The target is a PQQ-binding-like beta-propeller repeat protein from Bacteroides graminisolvens, possibly just one domain of it.

Target sequence: MRVYAEAVLLRNQILFGCFNGKLYQIDPASGAIREVFQTDGSKHHYHRVYNDDGTFRGDFKLYGNDLAASERQILALGSILSTPCIVNGIIYLGDSNGCFYALRLTAP

Starting nanobody, numbered sequentially along the chain: QVQLQESGGGLVQAGGSLRLSCVASGRTDGIVLMVWFRQAPGKERKFVAAIDYINTQYAESVKGRFTISRDNAKNTVHLQMNSLKPEDTAVYYCHSYSLRGRKYYWGKGTQVTVSS

Folding the sequences together gives this model.
Amino acid sequence: MRVYAEAVLLRNQILFGCFNGKLYQIDPASGAIREVFQTDGSKHHYHRVYNDDGTFRGDFKLYGNDLAASERQILALGSILSTPCIVNGIIYLGDSNGCFYALRLTAP
Amino acid sequence: QVQLQESGGGLVQAGGSLRLSCVASGRTDGIVLMVWFRQAPGKERKFVAAIDYINTQYAESVKGRFTISRDNAKNTVHLQMNSLKPEDTAVYYCHSYSLRGRKYYWGKGTQVTVSS
Repeated sequence: MRVYAEAVLLRNQILFGCFNGKLYQIDPASGAIREVFQTDGSKHHYHRVYNDDGTFRGDFKLYGNDLAASERQILALGSILSTPCIVNGIIYLGDSNGCFYALRLTAP
Repeated sequence: QVQLQESGGGLVQAGGSLRLSCVASGRTDGIVLMVWFRQAPGKERKFVAAIDYINTQYAESVKGRFTISRDNAKNTVHLQMNSLKPEDTAVYYCHSYSLRGRKYYWGKGTQVTVSS
């Protein structure tokens, strides 16, 4: 499954929502990237799919020949697949599990 | 630990196309994001596009004209640049973030020049 999202700018920072369920803030001037949010699904299931260093776990591939099932497991992470909406400094986003979030970023 | 090498830049007339490539080597298996930035002379660096495994995002100024993509090996990211304008003239930099060590990496850049 492939989904495209528009870059979202807040105070000269780019927000990128990852299919791993984490939201990253990118500073174009320095290139610095920081994780600023993780969906509830990702908090609970991230390590069933990923090692601490961001690589896929070896045992994740034990379900191996069914790409659709693998994609469903990844999306169960609460992937951020939609473009966030910003209103009055609050970021609104949904995840692949149907959860909806209102976030306030700290100043860079 | 990660090395990034851009290629595909050059001189092109307005309305033309270029395809940039960024090849990552070294310990690439922890890379979360691959990002293209660009910097015109005397200007601040600006975001162009980003990709993870599935999701892409684009700056508004390139939406509909540029496409970021990733090949099957996931060590190479491409930026297909169509309908180029003189204002797209810049050095284009590949940038990556790796959770392996939580480090950022920059390529050396590739020059794109769009003549009117």

Every structure and outcome here is computed, so a predicted interface, rather than an experiment, decides how each variant ranks.

Q: What happens when the binder takes Leu33 to Tyr in CDR1, plus Tyr97 to Gly and Leu99 to Phe in CDR3? On the target, Leu33 touches Phe16, Tyr24 and Ile33, Tyr97 touches Ile33, and Leu99 meets Asp53 and Gly54.

A: The variant ranks far worse than its parent, the starting design, and has no reliable pose. Crowding from the new rings or the loss of Tyr97's packing could each be responsible.

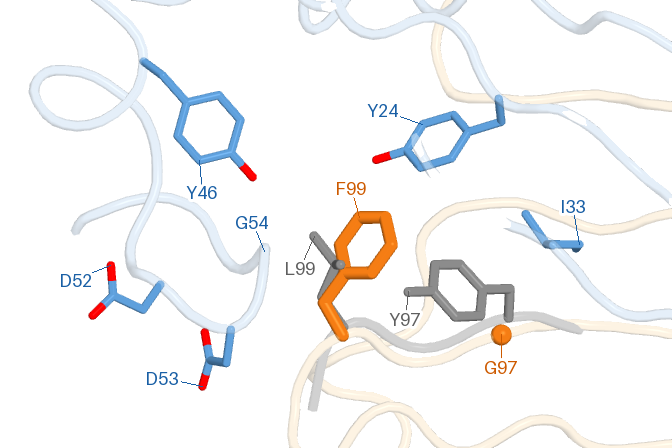
Binder Leu99 to Phe and Tyr97 to Gly, overlaid on the parent's pose near target Ile33, Asp53 and Gly54, with old side chains gray, new ones orange and target residues blue. Here and below, any dashes link polar atoms that lie close in one sampled model; the text counts only contacts that most of the models share.

Q: How does His95 to Phe fare? This CDR3 histidine rests against target Gly31 and hydrogen bonds to its backbone.

A: It underperforms badly in silico, leaving the complex uncertain. Phenylalanine keeps a ring but cannot make that hydrogen bond, which suggests the polar contact matters.

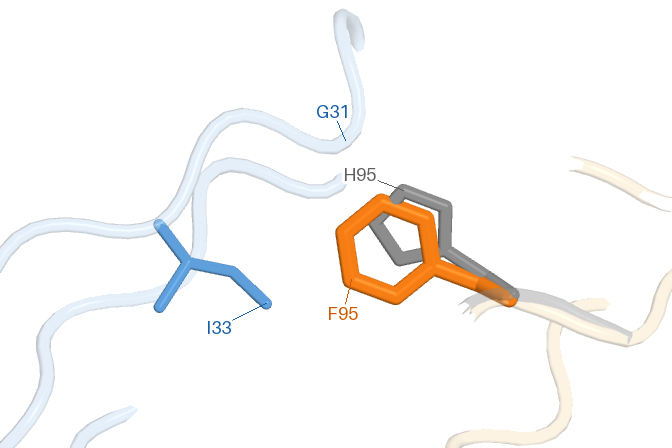
Binder His95 to Phe, overlaid on the parent's pose beside target Gly31 and Ile33.

Q: What about Leu99 to Ala, at the CDR3 position lying against target Asp53 and Gly54?

A: This mutation is computed to be favorable, and the variant becomes the parent. Ala99 only grazes that target loop, while binder Tyr53 gains contact with target Leu62 and binder Tyr104 with target Gly31. A bulky hydrophobic group may be a poor neighbor for such a polar loop.

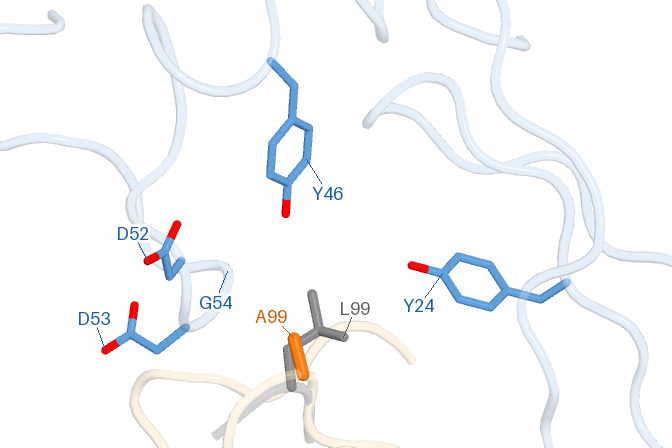
Binder Leu99 to Ala, with target Asp52, Asp53 and Gly54.

Q: What does Gln57 to Trp do in CDR2? The glutamine touches target Ala5, Ala7 and Phe16 and hydrogen bonds to the backbone of Leu15.

A: The ranking hardly moves, so the parent stays. Trp57 covers the same patch plus target Glu6 but gives up the hydrogen bond, and binder Leu33 loses some packing. The gains and losses may cancel.

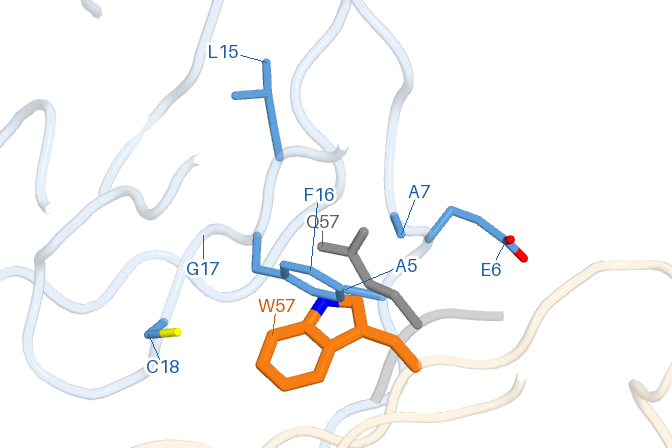
Binder Gln57 to Trp, with target Ala5, Glu6, Ala7 and Phe16.

Q: What is the effect of Leu33 to Glu, where CDR1 meets target Phe16, Tyr24 and Ile33?

A: It is predicted to be very harmful, and no dependable pose emerges. A carboxylate pressed into this hydrophobic patch would probably shed its water without finding a compensating partner.

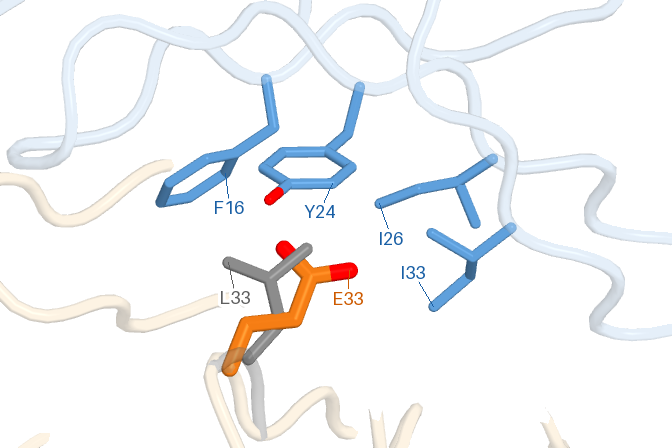
Binder Leu33 to Glu, overlaid on the parent's pose among target Phe16, Tyr24 and Ile33.

Q: How does Asn55 to Ser compare? The CDR2 asparagine contacts target Val3 and Phe16 and hydrogen bonds to the backbones of Gly17 and Ile80.

A: It is inferior by the score. Ser55 just brushes target Leu81, apparently too short to keep the backbone bonds, and offers little packing in exchange.

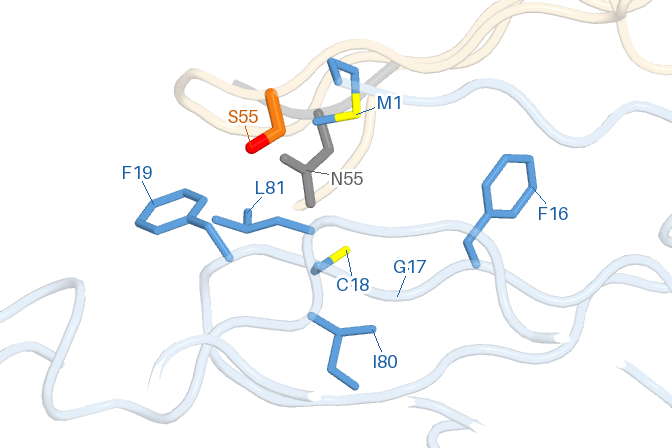
Binder Asn55 to Ser, with target Phe16, Gly17, Ile80 and Leu81.

Q: What comes of pairing Leu33 to Ala with Tyr104 to Leu? Leu33 sits on the target's Phe16 patch, and Tyr104 in CDR3 lies over target Gly31 and Ala32.

A: The pair ranks much worse, without a trustworthy pose. Alanine probably leaves the patch underfilled, and leucine lacks a flat face to lay on small residues, but the two effects cannot be separated.

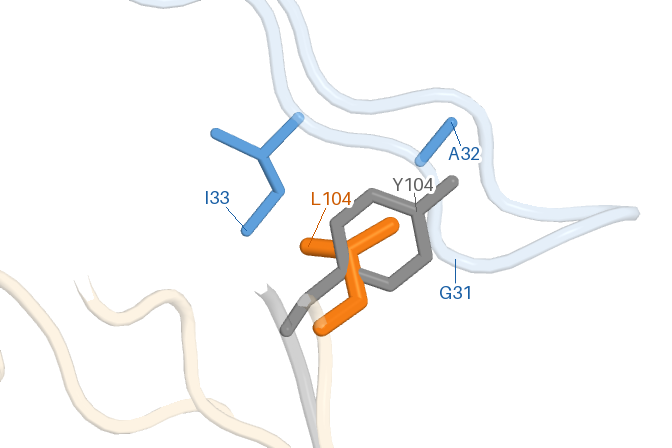
Binder Tyr104 to Leu, overlaid on the parent's pose near target Gly31, Ala32 and Ile33.

Q: What if CDR2 takes Ala50 to Pro, Tyr53 to Leu and Tyr58 to Lys? Ala50 touches target Phe16, Tyr53 meets target Phe56 and Leu62, and Tyr58 skims the target from Tyr4 to Ala7.

A: The combination is computed to be strongly unfavorable and cannot be placed with confidence. Proline could distort the binder's strand, and leucine gives up aromatic packing, though no single mutation can be blamed.

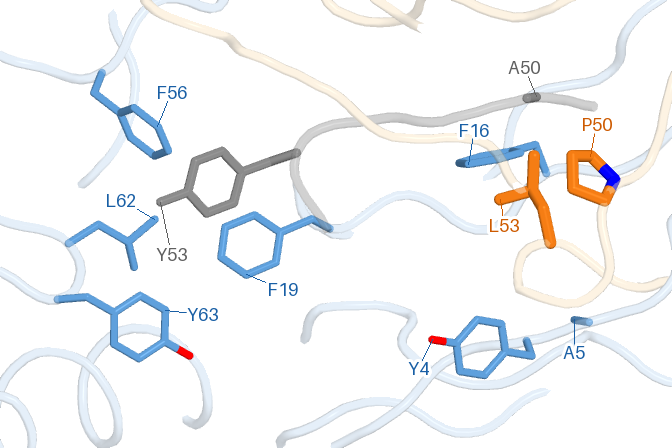
Binder Tyr53 to Leu and Ala50 to Pro, overlaid on the parent's pose near target Phe16, Phe56 and Leu62.

Q: How do Ile51 to Leu and Asn55 to Thr in CDR2 fare with Arg100 to Ser in CDR3? Ile51 grazes target Phe16, Asn55 bonds to target Gly17 and Ile80, and Arg100 forms a salt bridge with target Asp53.

A: This variant underperforms the parent in silico. Leu51 has no lasting target contact, and Thr55 and Ser100 make only light ones. Losing the backbone bonds and the salt bridge together is a plausible cause.

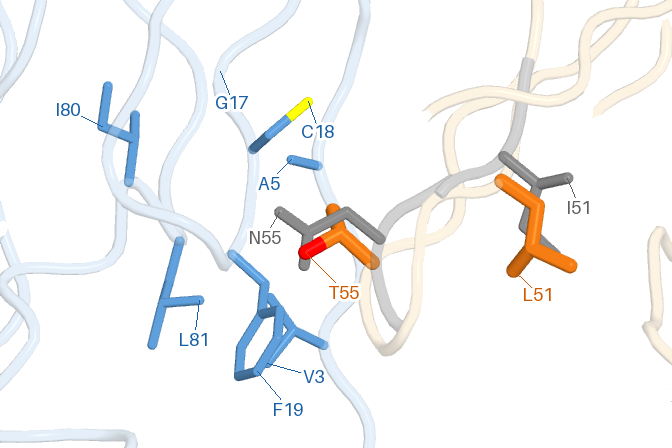
Binder Asn55 to Thr and Ile51 to Leu, with target Val3, Gly17, Ile80 and Leu81.

Q: What about Leu33 to Ile, Ala50 to Tyr and Gln57 to Ser? All three original binder residues touch target Phe16.

A: Together they are predicted to be harmless but no improvement, and they are not kept. Ile33 retains only target Tyr24, Tyr50 sits against Phe16, and Ser57 hydrogen bonds to the backbones of target Ala5 and Ala7. There is evidently room for a large residue at binder position 50, at least in this company.

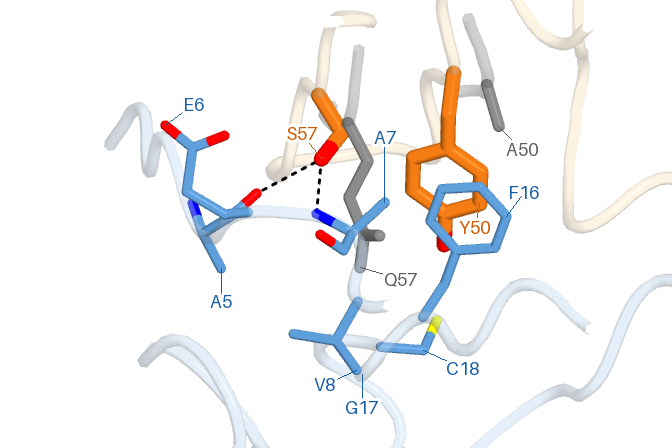
Binder Gln57 to Ser and Ala50 to Tyr, with target Ala5, Ala7 and Phe16.

Q: What follows from Gly30 to Asn in CDR1, with Ala50 to Met and Tyr53 to Leu in CDR2? Gly30 lightly touches target Asp53 and Thr55, Ala50 meets target Phe16, and Tyr53 meets target Phe56 and Leu62.

A: The result is far inferior by the score, with no settled pose. Tyr53 to Leu has now appeared in two steep drops, making it a suspect, although it has not been tested alone.

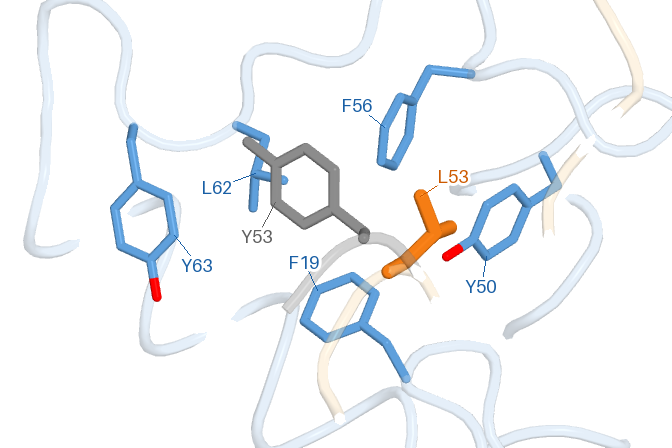
Binder Tyr53 to Leu, overlaid on the parent's pose among target Phe19, Phe56 and Leu62.

Q: How does Asp29 to Trp rank? This CDR1 aspartate touches target Thr55 and lies near the like charge of target Asp53.

A: Much worse, and the pose becomes unreliable. Any relief from charge repulsion seems to be outweighed, perhaps because the large indole crowds the target loop or reshapes CDR1.

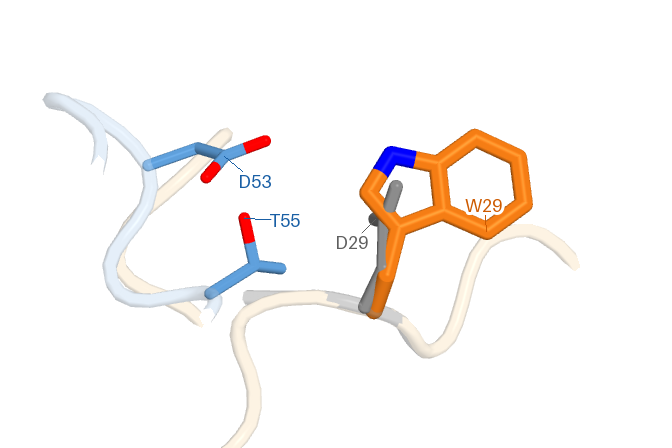
Binder Asp29 to Trp, overlaid on the parent's pose beside target Asp53 and Thr55.

Q: What does Gln57 to Leu do, replacing the residue that touches target Ala5, Ala7 and Phe16 and bonds to Leu15?

A: It outperforms the parent in silico and is carried forward. Leu57 contacts only target Phe16, while binder Arg100 adds a backbone hydrogen bond with target Asp53 and binder Asp29 no longer sits close to that acid. Leucine may suit the phenyl ring, but its own contacts do not fully explain the gain.

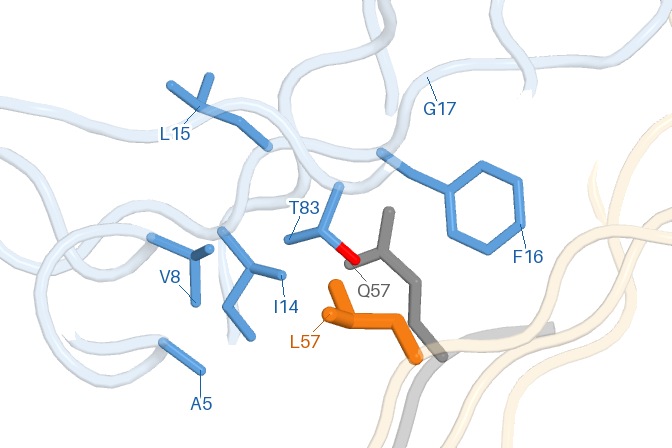
Binder Gln57 to Leu, with target Leu15, Phe16 and Gly17.

Q: What happens with Leu57 to Gln, Ala99 to Leu and Tyr104 to Ser? On the target, Leu57 touches Phe16, Ala99 grazes Asp53 and Gly54, and Tyr104 covers Gly31 and Ala32.

A: The set is predicted to be very harmful. Gln57 regains its bond to target Leu15 and Leu99 meets target Gly54, but Ser104 hardly reaches target Gly31. Two favorable mutations are undone here, so the cost of losing the tyrosine remains unclear.

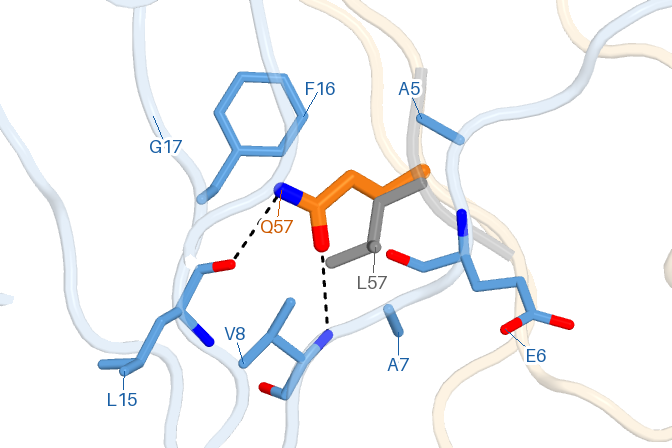
Binder Leu57 to Gln, with target Glu6, Ala7, Leu15 and Phe16.

Q: How does CDR2 respond to Asn55 to Ile, Thr56 to Ala and Leu57 to Arg? All three original residues touch target Phe16, Thr56 only faintly, and Asn55 bonds to target Gly17 and Ile80.

A: The variant is superior by the score and becomes the parent. Arg57 takes over the bonds to the target backbone at Gly17 and Ile80 and adds Ser82. Ile55 nestles among target Val3, Phe16, Cys18, Phe19 and Leu81, while Ala56 pairs backbone to backbone with target Val3 and Ala5. Arginine's reach and multiple donors plausibly suit these carbonyls, though the credit belongs to the set.

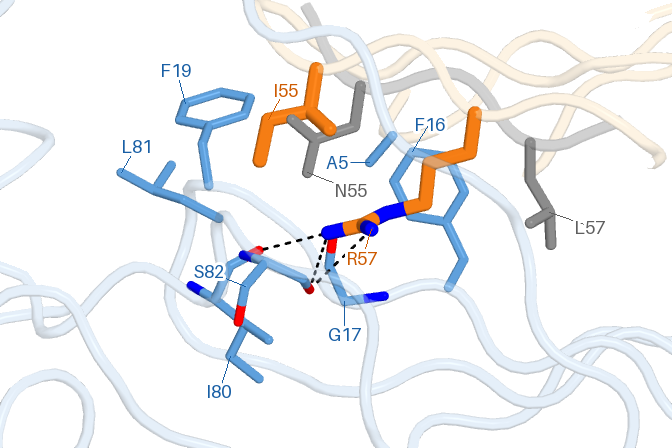
Binder Leu57 to Arg and Asn55 to Ile, with target Phe16, Gly17, Ile80 and Ser82.

Q: What about Ile54 to Leu, at a CDR2 position touching target Phe19, Tyr63 and Ile74?

A: It is computed to be roughly neutral, and the parent is unchanged. Leu54 keeps target Phe19 and trades the others for Met1, so either hydrophobic shape seems acceptable.

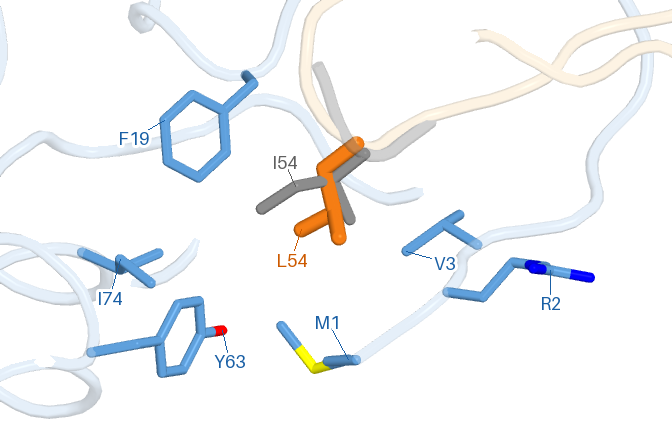
Binder Ile54 to Leu, with target Met1, Phe19, Tyr63 and Ile74.

Q: How do Leu33 to Met and Tyr58 to Thr fare together? Leu33 contacts target Phe16, Tyr24 and Ile33, while Tyr58 in CDR2 touches target Tyr4 and pairs with the backbone of Ala5 and Ala7.

A: The pair is predicted to be helpful, and both mutations are kept. Met33 covers the same patch, Thr58 preserves the backbone pairing, and binder Ala56 now meets target Tyr4. Methionine's flexibility or threonine's preference for strands could contribute, but neither is isolated.

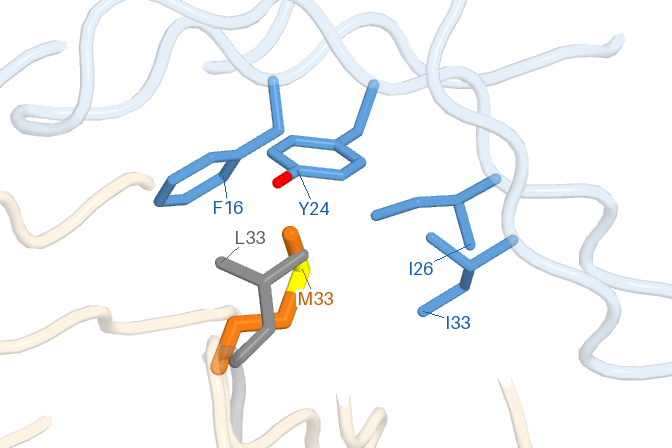
Binder Leu33 to Met, with target Phe16, Tyr24 and Ile33.

Q: What is the effect of Ile55 to Thr, where the binder meets target Val3, Cys18, Phe19 and Leu81?

A: The variant ranks about level with the parent and is not adopted. Thr55 makes only glancing contacts, so tight packing here appears dispensable, perhaps because binder Arg57 now supplies the bonds Asn55 once made.

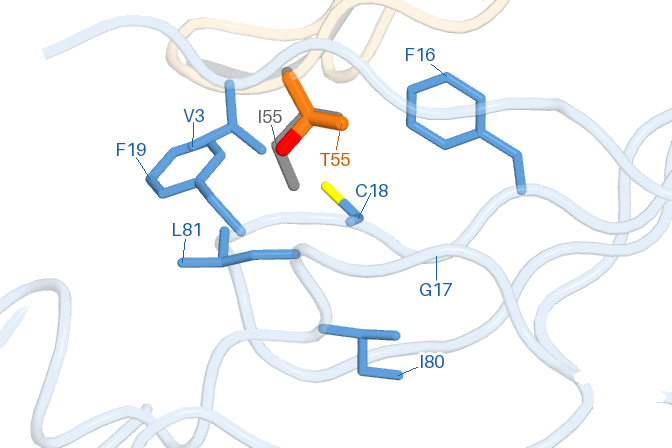
Binder Ile55 to Thr, with target Val3, Cys18, Phe19 and Leu81.

Q: What comes of Asp52 to Trp, Tyr53 to Met and Ile55 to Met? All three CDR2 residues touch target Phe19, and Asp52 also hydrogen bonds to its backbone.

A: The variant underperforms severely in silico and has no credible pose. Tryptophan may crowd the site while forfeiting aspartate's bond, and the Tyr53 ring is gone again, so several causes are possible.

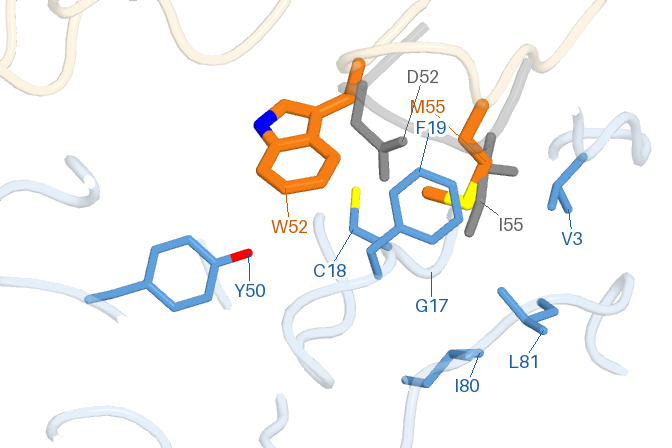
Binder Ile55 to Met and Asp52 to Trp, overlaid on the parent's pose near target Cys18, Phe19 and Leu81.

The best design overall carries Leu33 to Met, Asn55 to Ile, Thr56 to Ala, Gln57 to Arg, Tyr58 to Thr and Leu99 to Ala. It ranks far better than the start, with a confidently predicted interface.

Final sequence: QVQLQESGGGLVQAGGSLRLSCVASGRTDGIVMMVWFRQAPGKERKFVAAIDYIIARTAESVKGRFTISRDNAKNTVHLQMNSLKPEDTAVYYCHSYSARGRKYYWGKGTQVTVSS

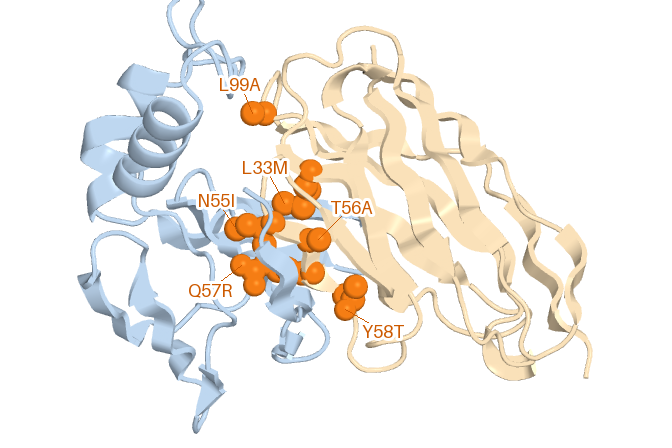
The whole final complex, with the target pale blue, the binder pale orange and side chains that differ from the start as orange spheres.

The predictions favor a binder that covers the target's Phe16, Tyr24 and Ile33 with a medium-sized hydrophobic residue at position 33, such as methionine or leucine. They also favor CDR2 running as a strand, with binder positions 56 and 58 paired to the target backbone from Val3 to Ala7. Hydrogen bonds to target Gly17 and Ile80 appear valuable, whether from binder Asn55 or, as in the best design, Arg57. With that arginine present, position 55 accepts isoleucine or threonine, and position 54 takes isoleucine or leucine.

In CDR3, the predictions favor His95 against target Gly31 and a small residue at position 99. Binder Asp52, Tyr53, Tyr97, Arg100 and Tyr104 look worth keeping, although they were changed only in combinations. The clearest things to avoid are an acid at binder position 33, phenylalanine at 95, tryptophan at 29, and serine at 55 when nothing replaces the asparagine's hydrogen bonds.